# Mutating a nanobody against a Microbacteriaceae N-acetyltransferase

The target was an N-acetyltransferase from Microbacteriaceae.

Target sequence: MASYTSESAAKLDGFFIEHRAAEHRFVLLHDQASAATEPAARSDEAAPSREEIGHARYHLIGDDAIDFNGTFVSPPYRGTGLSELLAHHIVTHEVTQGRRMQASCWYIEEYLARHPELTSDRA

Starting nanobody, numbered sequentially along the chain: EVQLLESGGGLVQPGGSLRLSCAASGRTSSIIYMAWFRQAPGKERELVSEIYNDGTTYYADSVKGRFTISRDNSKNTLYLQMNSLKPEDTAVYYCNAVLPDGYWHEEYWGQGTLVTVSS

Here is the predicted structure of the unmutated complex.
Amino acid sequence: MASYTSESAAKLDGFFIEHRAAEHRFVLLHDQASAATEPAARSDEAAPSREEIGHARYHLIGDDAIDFNGTFVSPPYRGTGLSELLAHHIVTHEVTQGRRMQASCWYIEEYLARHPELTSDRA
Amino acid sequence: EVQLLESGGGLVQPGGSLRLSCAASGRTSSIIYMAWFRQAPGKERELVSEIYNDGTTYYADSVKGRFTISRDNSKNTLYLQMNSLKPEDTAVYYCNAVLPDGYWHEEYWGQGTLVTVSS
Repeated sequence: MASYTSESAAKLDGFFIEHRAAEHRFVLLHDQASAATEPAARSDEAAPSREEIGHARYHLIGDDAIDFNGTFVSPPYRGTGLSELLAHHIVTHEVTQGRRMQASCWYIEEYLARHPELTSDRA
Repeated sequence: EVQLLESGGGLVQPGGSLRLSCAASGRTSSIIYMAWFRQAPGKERELVSEIYNDGTTYYADSVKGRFTISRDNSKNTLYLQMNSLKPEDTAVYYCNAVLPDGYWHEEYWGQGTLVTVSS
């Protein structure tokens, strides 16, 4: 079972995170071309696509706070470290700068509790 | 699981009004918040408004003061009242509902309803 501890390692297997600012979310994507098996299994459909396998949602509260209100990772990708990379990405992203972080979603709330250094420098 | 069905879209002149509805069925008592998104041709999907179970709302800056989100829990129906419509409001509008699933928040989407604002 693959286990990822950095975004650089995840990118080698085609996993990456994209900010969709208009949707107020970050999406976790899997580029299936990077995860292709042996060349003999190549599809003629020519549909190399980025599969959305997870996301983290937020909304901005005035100018001074941000709430993380939804996190999802597709079941096959749980327990791989990808959800932790997604959580780290959003809570350290520039969208949070100058804002108090709060989490109404349990996953991000627990992540921040495990990483108090990510919230103490901002208070 | 939840099924969502939007209605109320149509053609309207600038300055006009429409009211969108989204009927929810299934495990609707588990919904923690609902939202409207929209996607115009050739543009990325954007969040329009959210409403939580406690009545707390959020609106995108582009629609503040013109759109009102509401929810009738007895009918399991989400509404979007759209007033002072502009050509840039032309889009397919999608209903979105969020339910808890242990650690995670599962999303459900409707199929969309088209709003066209044309002068």

All structures and effects on binding described here were predicted by computer, not measured.

## Trial 1: Y52L + W104K

Y52L + W104K scored far below the starting design and left the binder without a reliable placement. Originally, binder Y52 lay against target H59 and hydrogen-bonded to N69, while W104 in CDR3 nestled among target T71, F72, V73, R78, S83 and Y107. Lysine probably suited that site poorly, replacing a broad ring with a positive charge near R78.

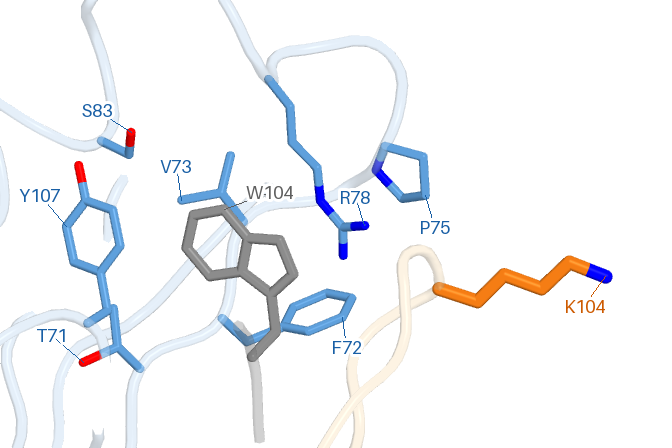
W104K overlaid on the earlier pose, with the old side chain gray, the new one orange, and target residues including F72, R78 and Y107 blue. Dashes in these pictures mark polar contacts in a single prediction; the text counts only contacts that most of the models share.

## Trial 2: Y33L + Y52H

Y33L + Y52H came out about level in the prediction and was not kept. In CDR1, Y33 had packed against target R57 and N69 and hydrogen-bonded to the latter; leucine only grazed them. In CDR2, H52 rested against target H59 and N69. New contacts elsewhere, including binder V98 against target R57, may have offset the lost hydrogen bonds.

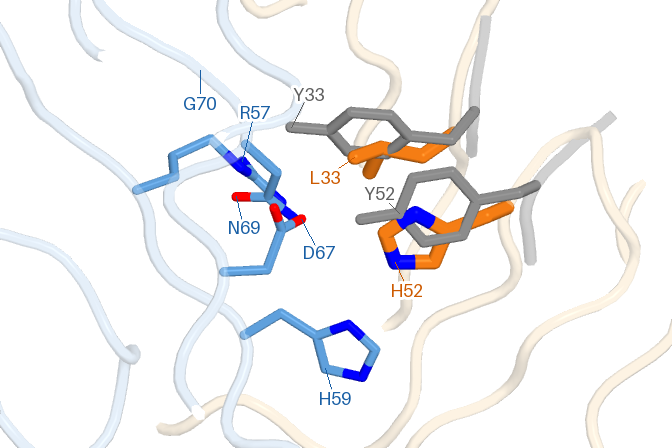
Y33L + Y52H beside target R57, H59 and N69.

## Trial 3: E106Y + E107K

The CDR3 pair E106Y + E107K brought a large predicted loss, with no dependable pose. Binder E106 had leaned on target F72, and E107 had formed salt bridges with target R25 and R57 while touching H55. A lysine facing those arginines would be expected to turn attraction into repulsion.

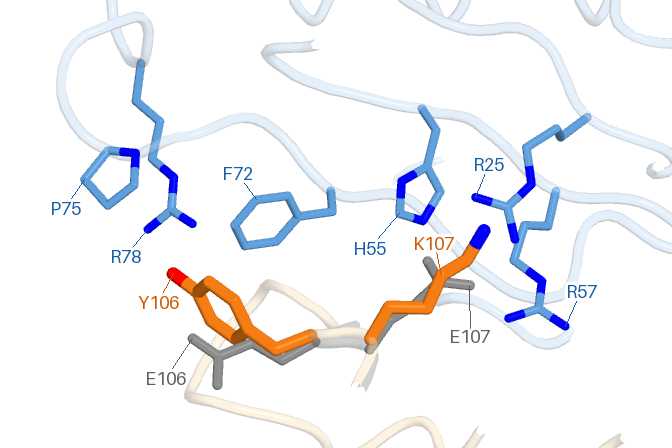
E106Y + E107K overlaid on the earlier pose, near target R25, R57 and F72.

## Trial 4: V98Y + H105M + E107Y

V98Y + H105M + E107Y, all in CDR3, fell far behind in the prediction. Binder V98 had only brushed target R57, whereas H105 had packed against target G70 and C105 and paired its backbone with T71. The variant's contacts were uncertain, but losing the charge at binder position 107 or crowding the interface with new rings could explain the result.

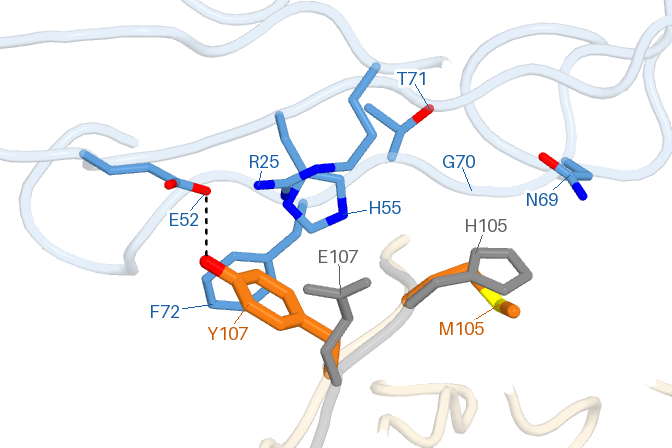
H105M + E107Y with target R25, H55, G70 and T71.

## Trial 5: Y33R + Y58M + N96L

With Y33R + Y58M + N96L, the nanobody scored far below the start and could not be placed reliably. Binder Y33, Y58 in CDR2 and N96 in CDR3 had hydrogen-bonded to target N69, H24 and R57, respectively. Target R57 may have been especially ill served, since leucine cannot replace the asparagine's bond and arginine adds a like charge nearby.

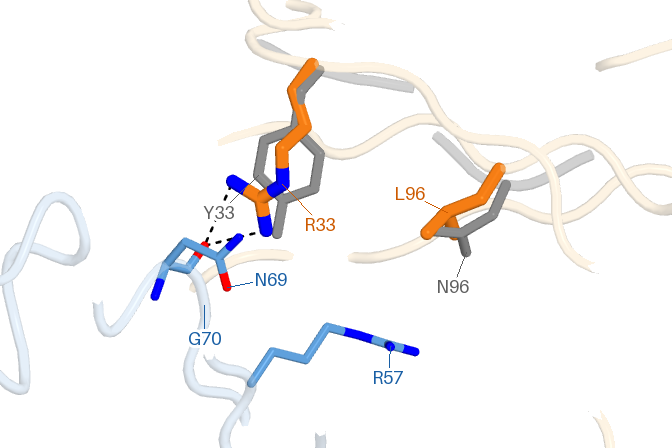
Y33R + N96L with target R57, N69 and G70.

## Trial 6: E106L + E107F

E106L + E107F produced a large predicted loss and no trustworthy complex. Leucine might still have packed against target F72, but phenylalanine could not reproduce the salt bridges to target R25 and R57. This suggested that removing the acidic pair was damaging even without a charge reversal.

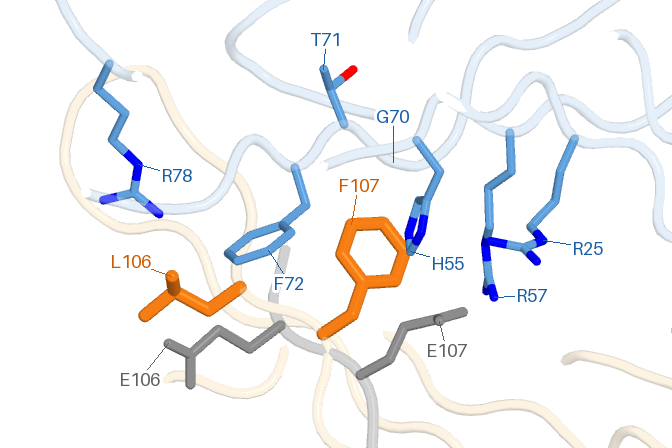
E106L + E107F with target R25, R57 and F72.

## Trial 7: Y52T + W104R + H105Q

Y52T + W104R + H105Q came out far behind in the prediction. Binder T52 and R104 held no lasting contacts, and Q105 merely skimmed target T71 and F72, without the earlier backbone bond. Hydrogen bonds from binder N96 to target R57 and from binder Y103 to target E110 also vanished, suggesting a wider loosening of CDR3.

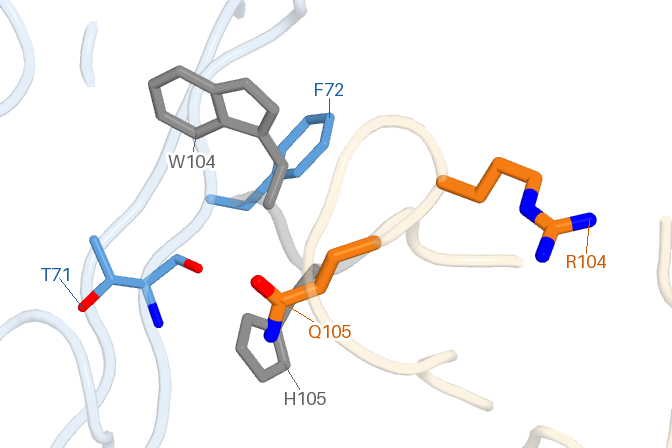
W104R + H105Q near target T71 and F72, with the earlier binder overlaid on the new pose.

## Trial 8: Y33L + H105A + E107Q

Y33L + H105A + E107Q scored far below the start, and its position on the target was unresolved. Y33L had been tolerated in trial 2, which cast suspicion on the other mutations. Glutamine preserves glutamate's shape but lacks the charge that complemented target R25 and R57, while alanine offers little to pack against target G70 and C105.

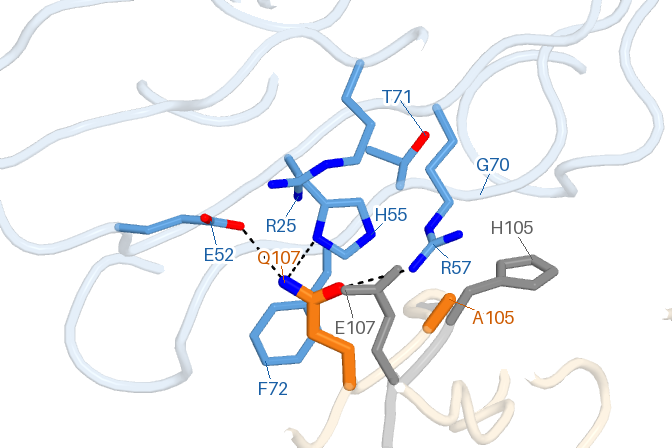
H105A + E107Q with target R25, R57, G70 and T71.

## Trial 9: Y52G + Y58F + E107D

Y52G + Y58F + E107D gave a predicted loss. Binder D107 preserved the salt bridges to target R25 and R57, perhaps explaining why the loss was smaller than in trials that removed this charge. However, G52 gave up the contacts with target H59 and N69, and F58 lay against target H24 and H59 without tyrosine's hydrogen bond to H24.

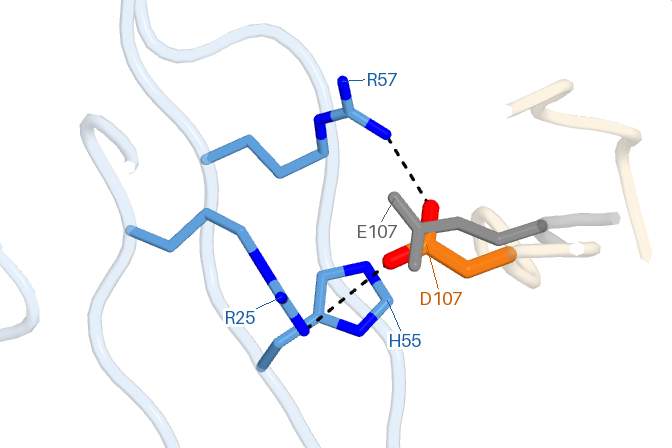
E107D beside target R25, H55 and R57.

## Trial 10: Y33R + Y52Q

Y33R + Y52Q scored below the start, which remained the best design so far. Binder R33 still bonded to the backbone of target N69 but put a positive charge close to target R57. Q52 maintained none of the tyrosine's contacts. Repulsion and lost packing were both plausible causes.

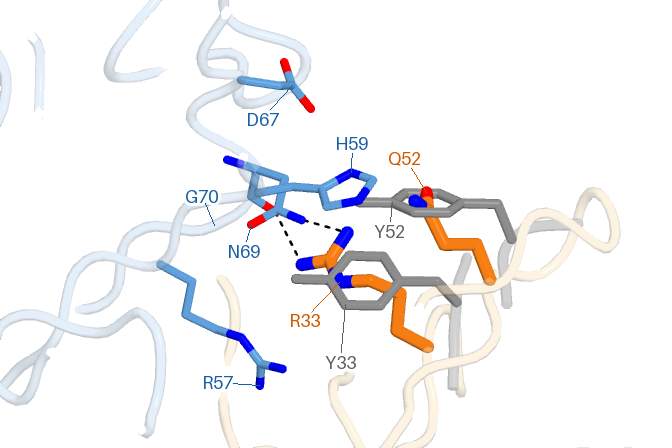
Y33R + Y52Q near target R57, H59 and N69.

## Trial 11: Y33I + H105S

Y33I + H105S came out ahead in the prediction and became the best design so far. Binder S105 kept the packing against target G70 and the backbone pairing with T71, and its hydroxyl added a hydrogen bond to the T71 backbone. A small polar side chain thus seemed well suited to this close approach of the chains.

Binder I33 retained packing against target N69 without tyrosine's hydrogen bonds. Elsewhere, binder Y52 gained a bond to target D67 and V98 settled against target R57, while Y103 lost its bond to target E110 and E106 its contact with target F72. Neither mutation could be credited alone.

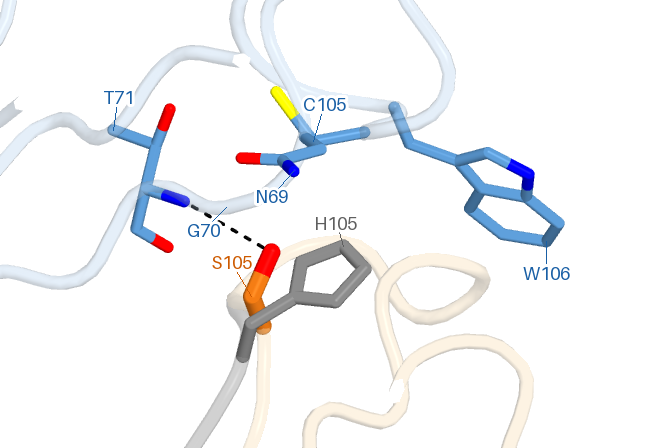
H105S beside target G70, T71 and C105.

## Trial 12: E50R + Y58K + G102E

E50R + Y58K + G102E fell far behind the new best design in the prediction, yielding no reliable pose. In CDR2, E50 had formed a salt bridge with target R57 and a hydrogen bond with H59, and Y58 had bonded to target H24. Binder G102 had scarcely reached target W106. Reversing the charge beside R57 was a likely contributor.

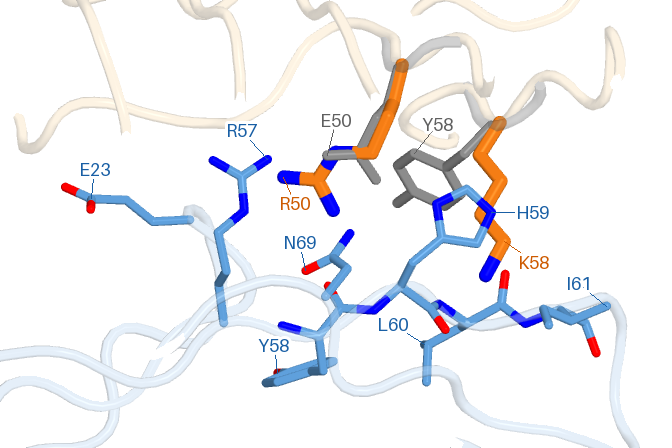
E50R + Y58K overlaid on the earlier pose, near target E23, R57 and H59.

## Trial 13: I33V + Y52A

I33V + Y52A left the prediction essentially unchanged and was not adopted. Binder V33 made only glancing contact with target R57 and N69, and A52 lost the packing against target H59 and the bonds to D67 and N69. Those interactions apparently mattered less than the structure suggested.

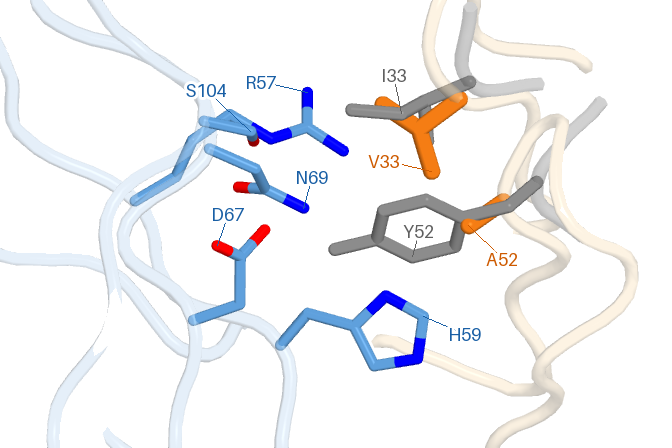
I33V + Y52A near target R57, H59, D67 and N69.

## Trial 14: P100A + W104I

For P100A + W104I, the predicted loss was large. Binder I104 still met target F72, R78 and Y107 but no longer reached T71, V73 or S83, and neighboring S105 lost its packing against target G70. Hydrophobicity without tryptophan's breadth seemed insufficient. P100A removed only faint contacts, though it may also have made CDR3 more flexible.

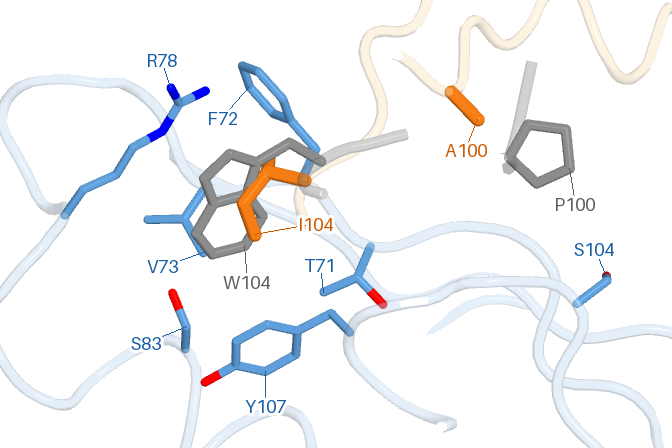
P100A + W104I with target F72, R78, S104 and Y107.

## Trial 15: Y52F + Y103R + S105T

Y52F + Y103R + S105T scored above the best design so far, and all three mutations were carried forward. In CDR3, Y103 had rested against target Y107 and E110. Arginine formed a salt bridge with E110, lay along target W106 and Y107, and paired its backbone with Y107. Its long, charged side chain plausibly suited this aromatic and acidic patch, despite nearby target R114.

Binder T105 preserved serine's interactions with target G70 and T71, and F52 stayed against target H59 without the hydroxyl's bonds. The salt bridge was an attractive explanation, but the gain belonged to the combination.

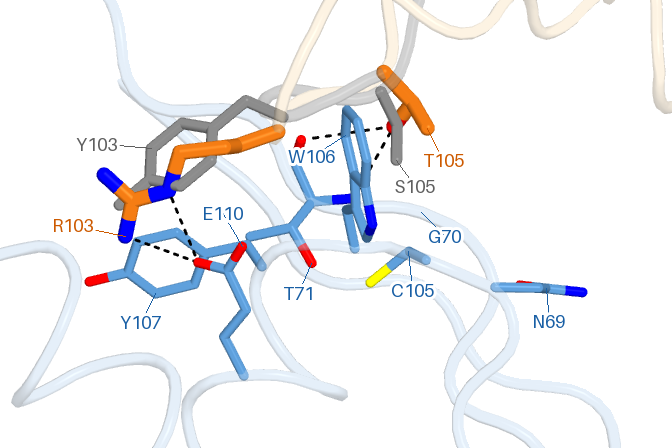
Y103R + S105T beside target T71, W106, Y107 and E110.

## Trial 16: F52K + T56S + R103Y

F52K + T56S + R103Y came out behind the trial 15 design in the prediction. Restoring binder Y103 kept the aromatic packing and the backbone bond to target Y107 but removed the salt bridge to E110. Binder K52 traded contact with target H59 for a salt bridge to D67, and CDR2 position 56 had no persistent contact before or after. The result supported a role for R103 without isolating it.

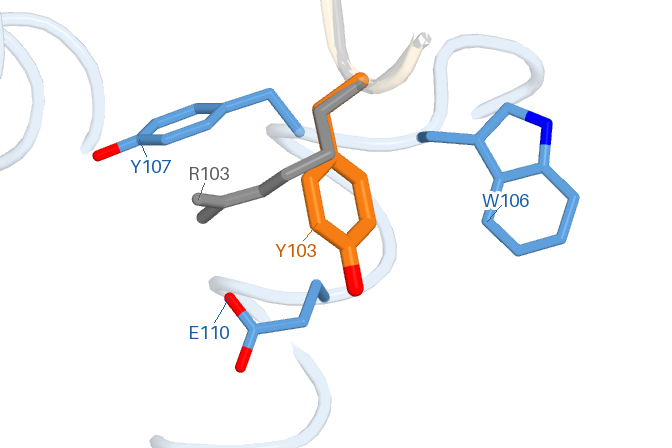
R103Y beside target W106, Y107 and E110.

## Trial 17: Y58L + G102Y

Y58L + G102Y led to a predicted loss. Binder Y58 had spanned target H24 and H59, whereas leucine reached only H59. Binder Y102, like the glycine before it, hardly met target W106. The lost ring at 58 or altered loop geometry at 102 may have been responsible.

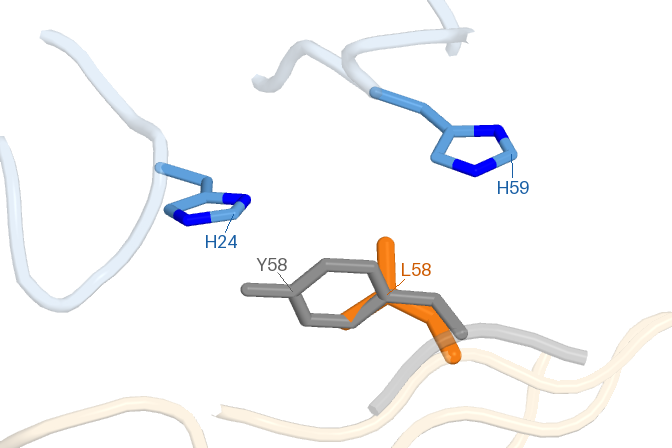
Y58L beside target H24 and H59.

## Trial 18: V98D + W104S

V98D + W104S scored far below the best design so far. Binder D98 kept valine's packing against target R57 and added a salt bridge, but binder S104 only brushed target T71, F72 and R78. Emptying the tryptophan's site probably outweighed any benefit from the new charge pair.

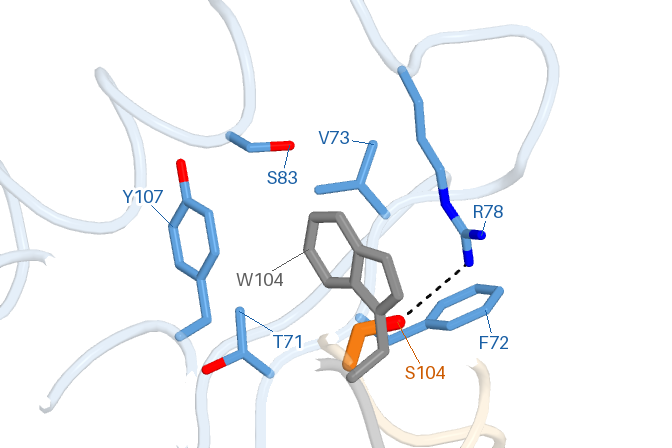
W104S among target T71, F72, R78 and Y107.

## The design carrying Y33I + Y52F + Y103R + H105T

The overall best design arose in trial 15, building on trial 11. It scored far above the start, with a confidently predicted interface.

Final sequence: EVQLLESGGGLVQPGGSLRLSCAASGRTSSIIIMAWFRQAPGKERELVSEIFNDGTTYYADSVKGRFTISRDNSKNTLYLQMNSLKPEDTAVYYCNAVLPDGRWTEEYWGQGTLVTVSS

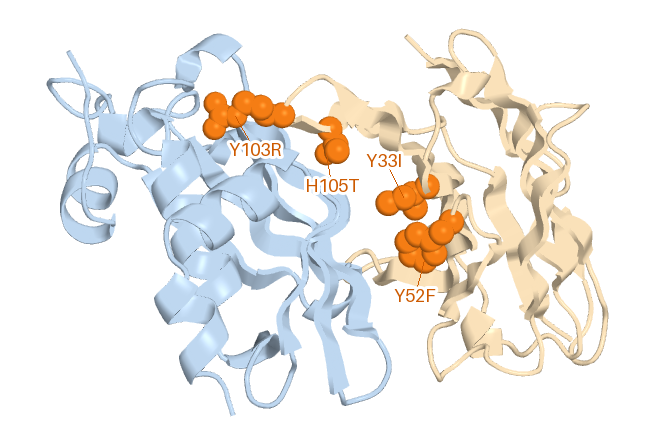
The final complex, with the target pale blue, the binder pale orange and the side chains of Y33I + Y52F + Y103R + H105T as orange spheres.

## What this target wants from a binder

The predictions favored a CDR3 anchored by tryptophan at 104, against target F72, R78, Y107 and their neighbors, and by an acidic residue at 107, facing target R25 and R57. Every variant lacking either feature suffered a large predicted loss, although each carried other mutations too. The gains came with serine or threonine at binder 105, bonding to the target T71 backbone, and arginine at 103, reaching target E110.

Around this core, the favored design retained E50 and N96 toward target R57, an aromatic Y58 across target H24 and H59, and untested framework contacts from F37, R45, E46 and L47 to target A22 through H24. Binder positions 33 and 52 were more forgiving, with isoleucine and phenylalanine in the best combination. The predictions argued against shrinking or charging W104, neutralizing E107, and bringing positive charge toward target R57 from binder positions 33, 50 or 107.